# Nanobody edits against a Methanospirillum HAMP domain-containing protein

Target, a HAMP domain-containing protein from Methanospirillum (possibly a single domain of it): MNQEGDVNRLLGEVNSLAAHISEGRLFERLDISVYEGLDREIREEINALINAALLPYQFMAEKIRVISTGEIPDRIEEEFSGAFEDTRNNLNQCIDAINLLVSDGLLLTKAMEDGRLDIRTDAGRHQASSVQSSRALIVLLMR

Starting nanobody, numbered sequentially along the chain: QVQLQESGGGLVQAGGSLRLSCAASGNTDGTKIMGWYRQAPGKEREFVAAITILGDTLYADSVKGRFTISRDNAKNTVYLQMNSLKPEDTAVYYCASLNSGYWGQGTQVTVSS

All structures and outcomes below came from computational predictions of the binding interface, and none was measured.

## CDR2 and the target's acidic loop

Trial 1 changed binder Asp56 to Pro in CDR2 and Gly101 to Met in CDR3, and predicted affinity fell sharply. Asp56 had rested against target Phe59 and hydrogen-bonded to the backbone of target Glu78, while Gly101 had no consistent partner. The variant could not be placed reliably on the target. Proline cannot make that side-chain bond and restricts the loop, a plausible cause, though the edits were not separated. The starting design remained the incumbent.

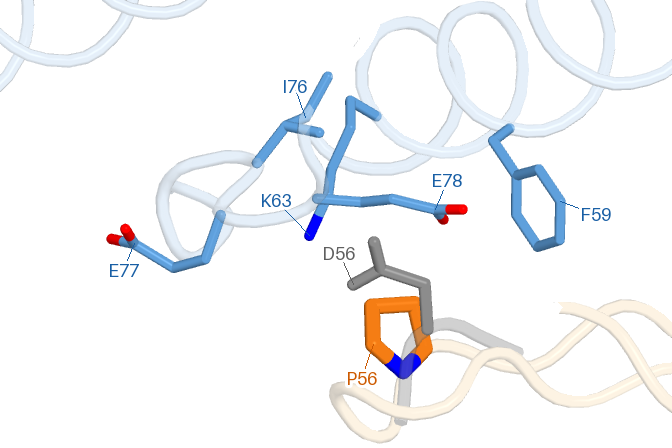
Binder Asp56 to Pro, with the old side chain gray, the new one orange, and target residues including Phe59 and Glu78 blue. In every panel, a dashed line is a polar contact in that particular model; the description keeps to bonds found in a majority of the models.

Trial 2 changed binder Thr52 to Asp and scored far below the incumbent. Thr52 had touched target Phe59 and Glu78, hydrogen-bonding to the latter. With aspartate, no dependable binding arrangement emerged. Replacing a hydroxyl donor with a negative charge beside a glutamate and an aromatic ring was probably unfavorable.

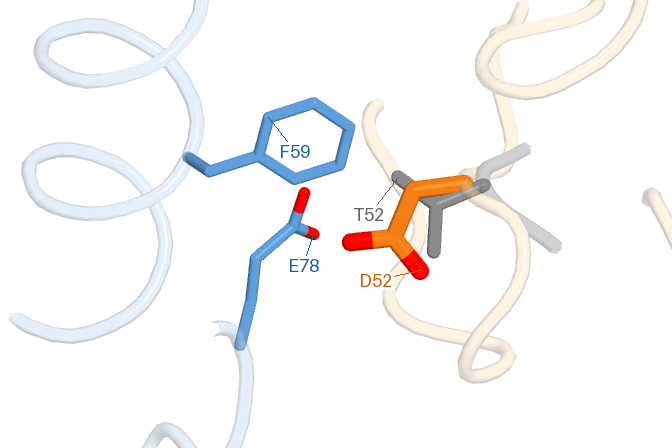
Binder Thr52 to Asp beside target Phe59 and Glu78.

Trial 3, binder Ile53 to Ser, came out ahead in the prediction. Isoleucine had only grazed target Glu78, whereas serine hydrogen-bonded to it through both backbone and side chain. Binder Thr52 lost its own bond to that glutamate, but the exchange apparently paid, as a hydroxyl can satisfy a carboxylate and a hydrocarbon cannot. Ser53 was carried forward.

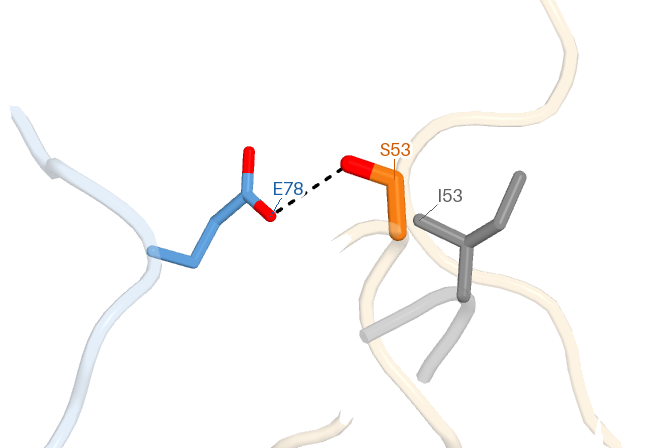
Binder Ile53 to Ser beside target Glu78.

## The CDRs along the target's helices and loop

Trial 4 combined binder Thr57 to Ser with Gly101 to Lys, and predicted affinity was essentially unchanged. Either side chain at 57 only brushed target Phe59. Gly101 had scarcely reached target Glu44 and Ala48, while lysine lay against target Glu44 and Glu45 and formed a salt bridge with Glu45. The cost of desolvating and ordering a lysine may have offset that bridge. Neither edit was kept.

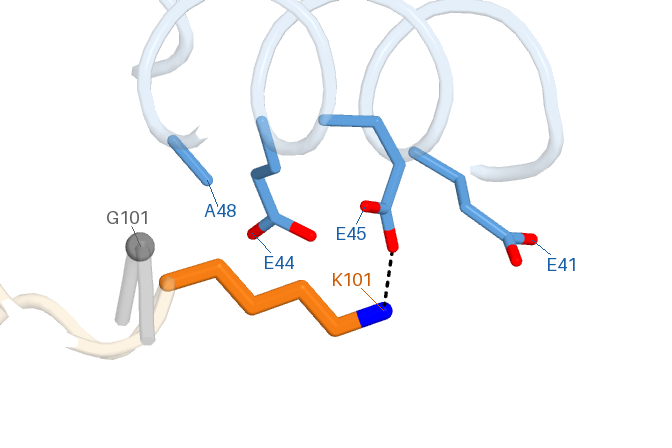
Binder Gly101 to Lys near target Glu41, Glu44, Glu45 and Ala48.

Trial 5 changed binder Ser53 to Asn and Asp56 to Val, for a large predicted loss. In the incumbent, Ser53 bonded to target Glu78, and Asp56 met target Phe59 and Ile76 while bonding to the backbone of Glu77 and Glu78. The variant had no trustworthy placement. Valine's inability to replace those bonds may have mattered, but Asn53 could also have contributed.

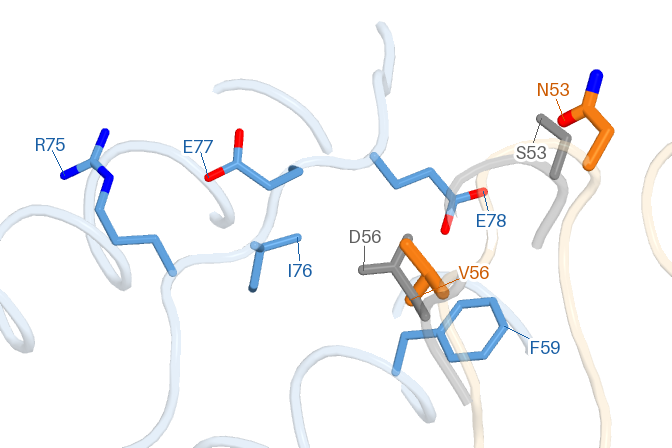
Binder Asp56 to Val and Ser53 to Asn, with target Phe59 and Arg75 through Glu78.

Trial 6 shortened binder Ile33 to Val in CDR1 and scored below the incumbent. Both residues contacted target Leu55 and Phe59, so the partners alone did not explain the loss. With one carbon fewer, valine probably filled this hydrophobic patch less completely.

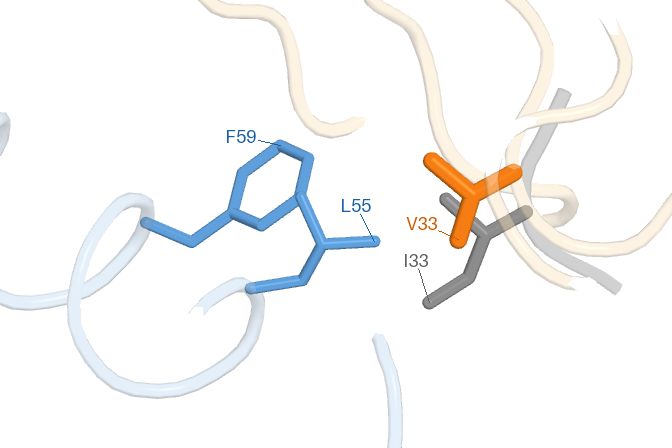
Binder Ile33 to Val beside target Leu55 and Phe59.

Trial 7 paired binder Thr57 to Ile with Leu98 to Asn, and predicted affinity rose. Position 57 stayed at the fringe of target Phe59. Position 98 kept its contact with target Leu55 but traded a backbone hydrogen bond to target Asn51 for a backbone-to-backbone bond with Ala52.

The nanobody also shifted. Its Ile33 gained target Pro56 and Phe80, and its Glu44 left the like-charged target Glu28 and met Arg25, although its Arg45 lost a salt bridge to target Asp31. The gain may have come from this reseating, and neither edit could be credited alone. Both entered the incumbent.

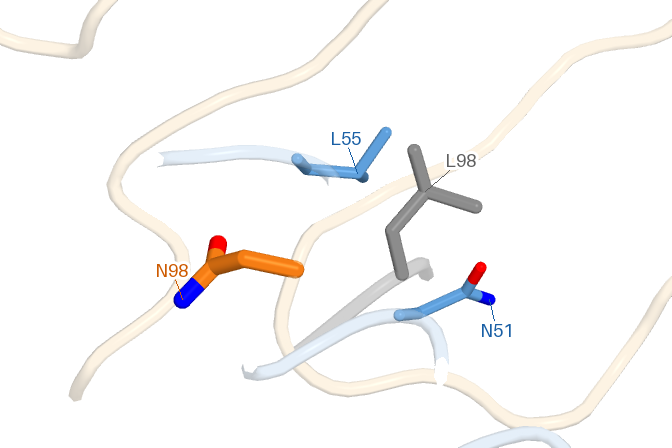
Binder Leu98 to Asn beside target Asn51 and Leu55.

Trial 8, binder Asn98 to Lys with Ser100 to Asn, came out far behind in the prediction. Lys98 lay across target Asn51, Ala52, Leu55 and Pro56 without the backbone bond to Ala52. Asn100 lacked serine's backbone bond to target Asn51 and only skimmed Glu44 and Ala48. Binder Ile33 also lost target Pro56 and Phe80. A new salt bridge from binder Lys32 to target Glu78 apparently did not make up for these losses.

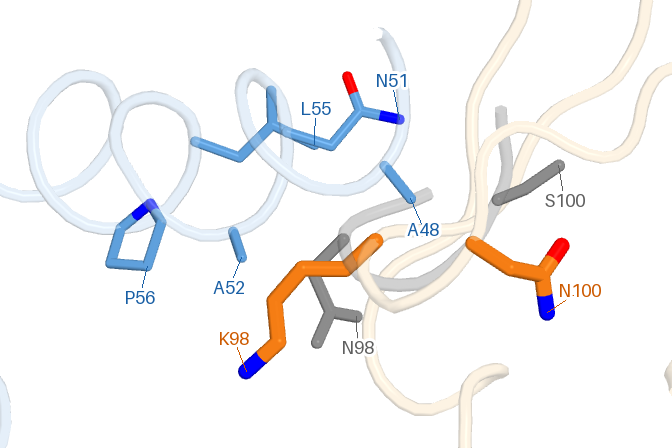
Binder Asn98 to Lys and Ser100 to Asn, with target Ala48, Asn51, Ala52, Leu55 and Pro56.

Trial 9 changed binder Ile33 to Asp and Ser53 to Lys, and predicted affinity fell steeply. Ile33 had sat against target Pro56, Phe59 and Phe80, and Ser53 had bonded to target Glu78. The new complex was too uncertain to read contacts from. A carboxylate in that nonpolar patch was a likely liability, though its effect was not separated from the lysine's.

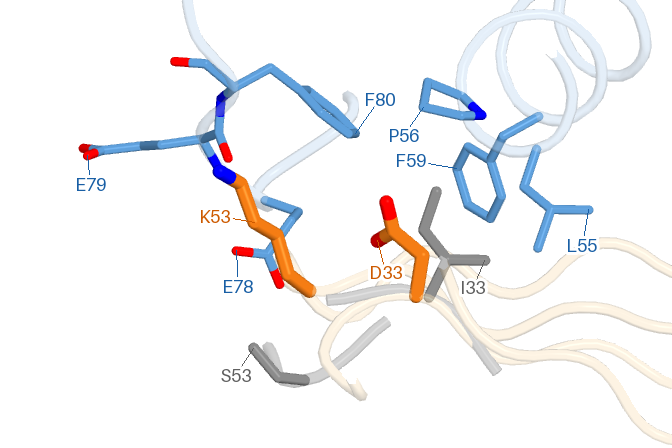
Binder Ile33 to Asp and Ser53 to Lys, laid onto the earlier design's pose near target Pro56, Phe59, Glu78 and Phe80.

## Around target Ile76 to Glu78

Trial 10 changed binder Asp56 to Met and Tyr102 to Leu and scored far below the incumbent. Asp56 had fitted against target Phe59, Ile76 and Glu77 while bonding to the loop's backbone, and Tyr102 had touched target Ile32. The prediction settled on no clear binding mode. Methionine is a poor hydrogen-bond acceptor, which again pointed toward position 56 without isolating it.

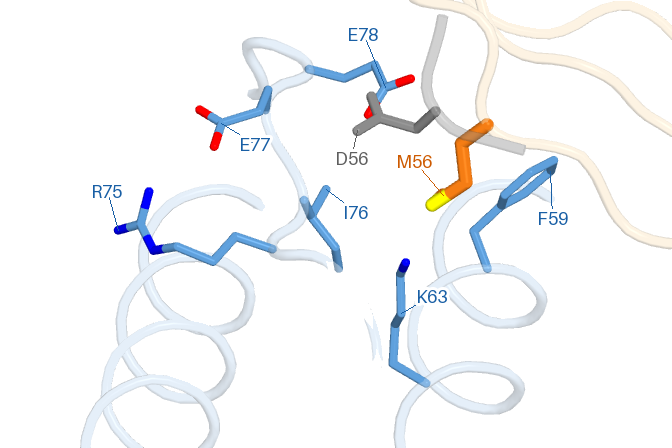
Binder Asp56 to Met near target Phe59, Lys63 and Arg75 through Glu78.

Trial 11, binder Asp56 to Glu with Ser100 to Thr, gave a predicted loss. Thr100 retained the backbone bond to target Asn51. Glu56 still bonded to the backbone of target Glu77 and Glu78, but it left Phe59 and brought its charge near Glu78. Binder Lys64 also lost its salt bridge to target Glu71. The longer acid seemed to preserve the bonding while fitting less well, although Thr100 may have shared the cost.

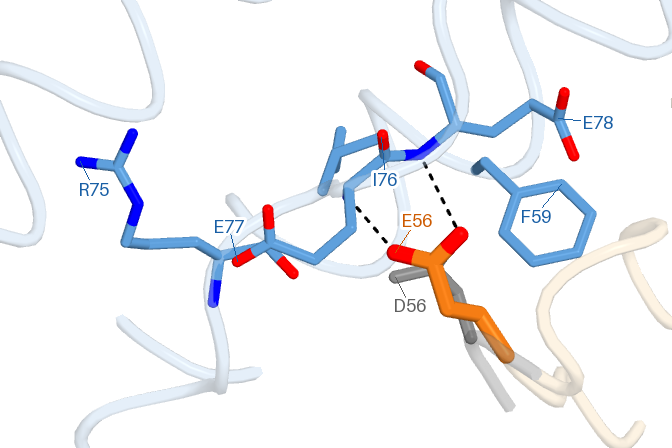
Binder Asp56 to Glu near target Phe59, Ile76, Glu77 and Glu78.

Trial 12 changed binder Ser53 to Leu and Asp56 to Trp and came out far behind in the prediction. The old side chains had both hydrogen-bonded to the target's acidic loop, and the variant found no convincing seat. Two bulky, largely nonpolar replacements probably disrupted that network.

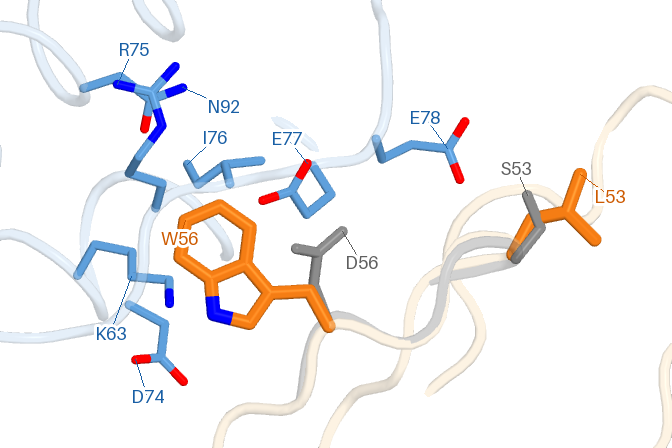
Binder Asp56 to Trp and Ser53 to Leu, laid onto the earlier design's pose near target Lys63 and Asp74 through Glu78.

## CDR3 and CDR2 along target Asn51 to Arg65

Trial 13 combined binder Ala96 to Glu with Asn98 to Tyr and scored about level with the incumbent. Ala96 had hardly reached target Leu55, whereas Glu96 hydrogen-bonded to target Asn51. Tyr98 leaned on both of these residues, and its backbone bond moved from target Ala52 to Asn51. The nanobody shifted, costing its Ile33 the contacts with target Pro56 and Phe80. Gains and losses appeared to cancel, and the incumbent stayed.

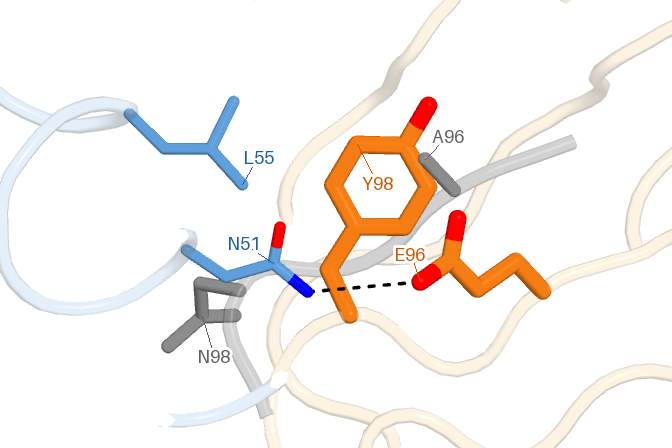
Binder Asn98 to Tyr and Ala96 to Glu beside target Asn51 and Leu55.

Trial 14 changed binder Tyr59 to Arg and Ser97 to Arg, and predicted affinity fell. Tyr59 had lightly touched target Arg65, as Ser97 had target Asn51 and Leu55. Neither arginine found a stable partner. The binder moved, parting its Lys32 from target Glu78 and Glu79 and its Ile33 from target Pro56, so the harm was probably indirect.

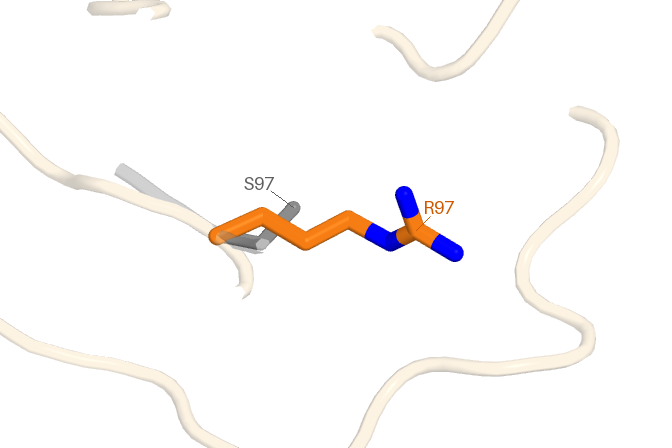
Binder Ser97 to Arg, with the old binder laid onto the new pose and no target residue near enough to draw.

Trial 15 changed binder Leu54 to Asn and Leu58 to Asn, for a large predicted gain. Asn54 kept leucine's contacts with target Glu77 and Glu78 and added a hydrogen bond to the Glu77 backbone. Asn58 stayed against target Phe59, Glu62 and Lys63 and added bonds to the Phe59 backbone and to Lys63.

Nearby, the backbone of binder Ile57 bonded to target Lys63 and binder Lys32 reached target Phe80, while CDR3 lost contacts with target Asn47 and Ile32. Asparagine is close to leucine in shape, so it likely preserved the fit while satisfying polar groups. Both edits were carried forward, their separate shares unknown.

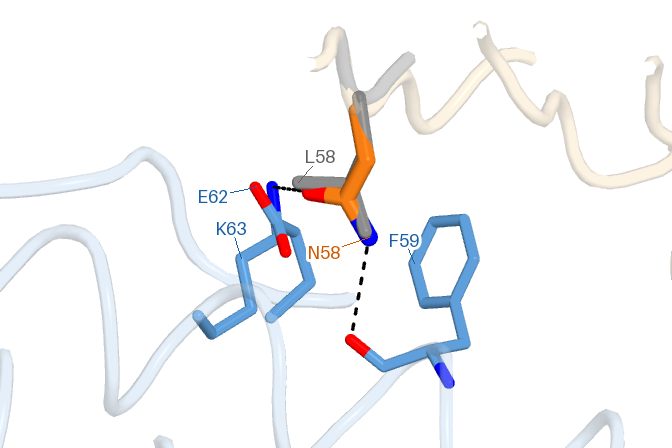
Binder Leu58 to Asn beside target Phe59, Glu62 and Lys63.

## CDR1 and target Phe80

Trial 16, binder Ile33 to His, scored far below the new incumbent. Histidine kept target Pro56 and Phe80 but lost Phe59, and binder Lys32 came away from target Phe80. As with valine earlier, the result suggested a patch sensitive to shape, here poorly matched by a flat, polar ring.

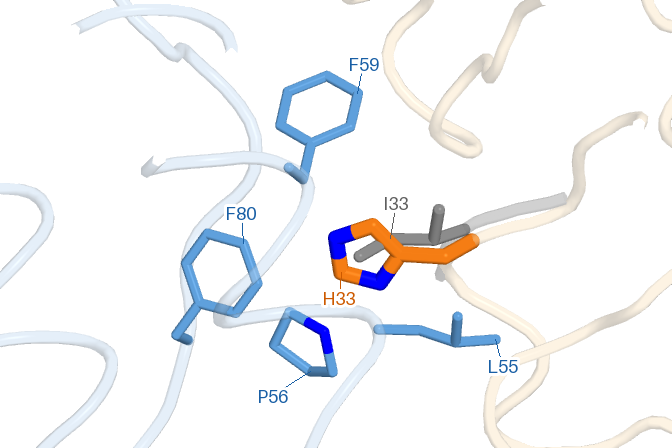
Binder Ile33 to His among target Leu55, Pro56, Phe59 and Phe80.

Trial 17 changed binder Lys32 to Arg, and predicted affinity fell sharply. Lysine had lain against target Glu78 and Phe80 and bonded to the backbone of Glu79. Arginine met target Phe59 instead, and binder Ser53 lost its side-chain bond to target Glu78. Since the charge was unchanged, the broader guanidinium group probably could not occupy lysine's site.

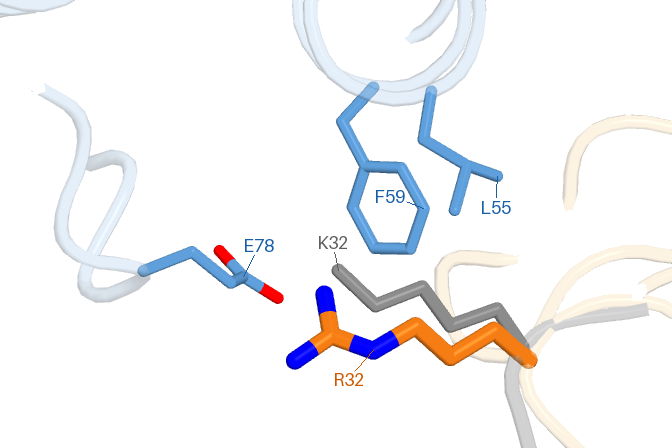
Binder Lys32 to Arg, with the old binder laid onto the new pose near target Leu55, Phe59 and Glu78.

## The whole interface

The best design came from trial 15 and scored far above the start, with a confidently predicted interface. It carried Ile53 to Ser, Leu54 to Asn, Thr57 to Ile, Leu58 to Asn and Leu98 to Asn.

Final nanobody: QVQLQESGGGLVQAGGSLRLSCAASGNTDGTKIMGWYRQAPGKEREFVAAITSNGDINYADSVKGRFTISRDNAKNTVYLQMNSLKPEDTAVYYCASNNSGYWGQGTQVTVSS

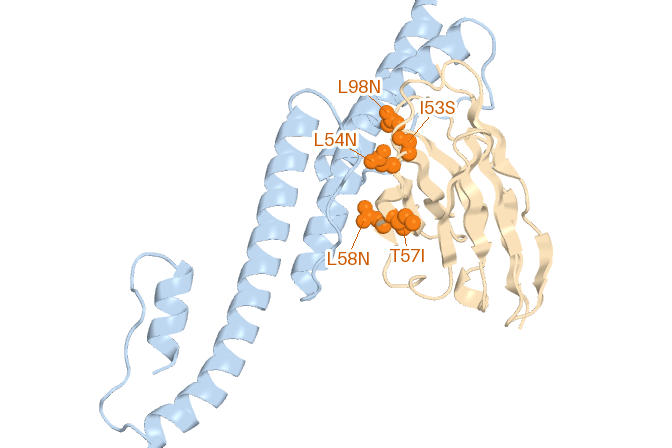
The final complex, with the target pale blue, the binder pale orange and the side chains that differ from the start as orange spheres.

The predictions favored a CDR2 of compact hydrogen-bonding side chains. Binder Thr52, Ser53, Asn54 and Asp56 faced the target loop around Glu77 and Glu78, and binder Asn58 faced target Phe59 and Lys63. Several bonds went to the target's backbone, which may explain why Asp56 suited an acidic loop. Every variant replacing it scored lower, though each carried a second edit.

In CDR1, the predictions preferred isoleucine at 33 against target Pro56, Phe59 and Phe80, and lysine at 32. In CDR3, binder Asn98 and Ser100 met target Ala52 and Asn51 through their backbones, and side-chain preferences were less clear. The framework completed the modelled interface, with binder Tyr37, Arg45 and Phe47 around target Phe27 and salt bridges to target Arg25, Arg65 and Glu71.

The predictions argued against an acid at binder position 52, a smaller or polar residue at 33, arginine at 32 and, less certainly, a nonpolar or longer residue at 56. Despite the target's many glutamates, no variant with added positive charge came out ahead. Predicted gains instead accompanied new hydrogen bonds that left the hydrophobic contact at Ile33 in place.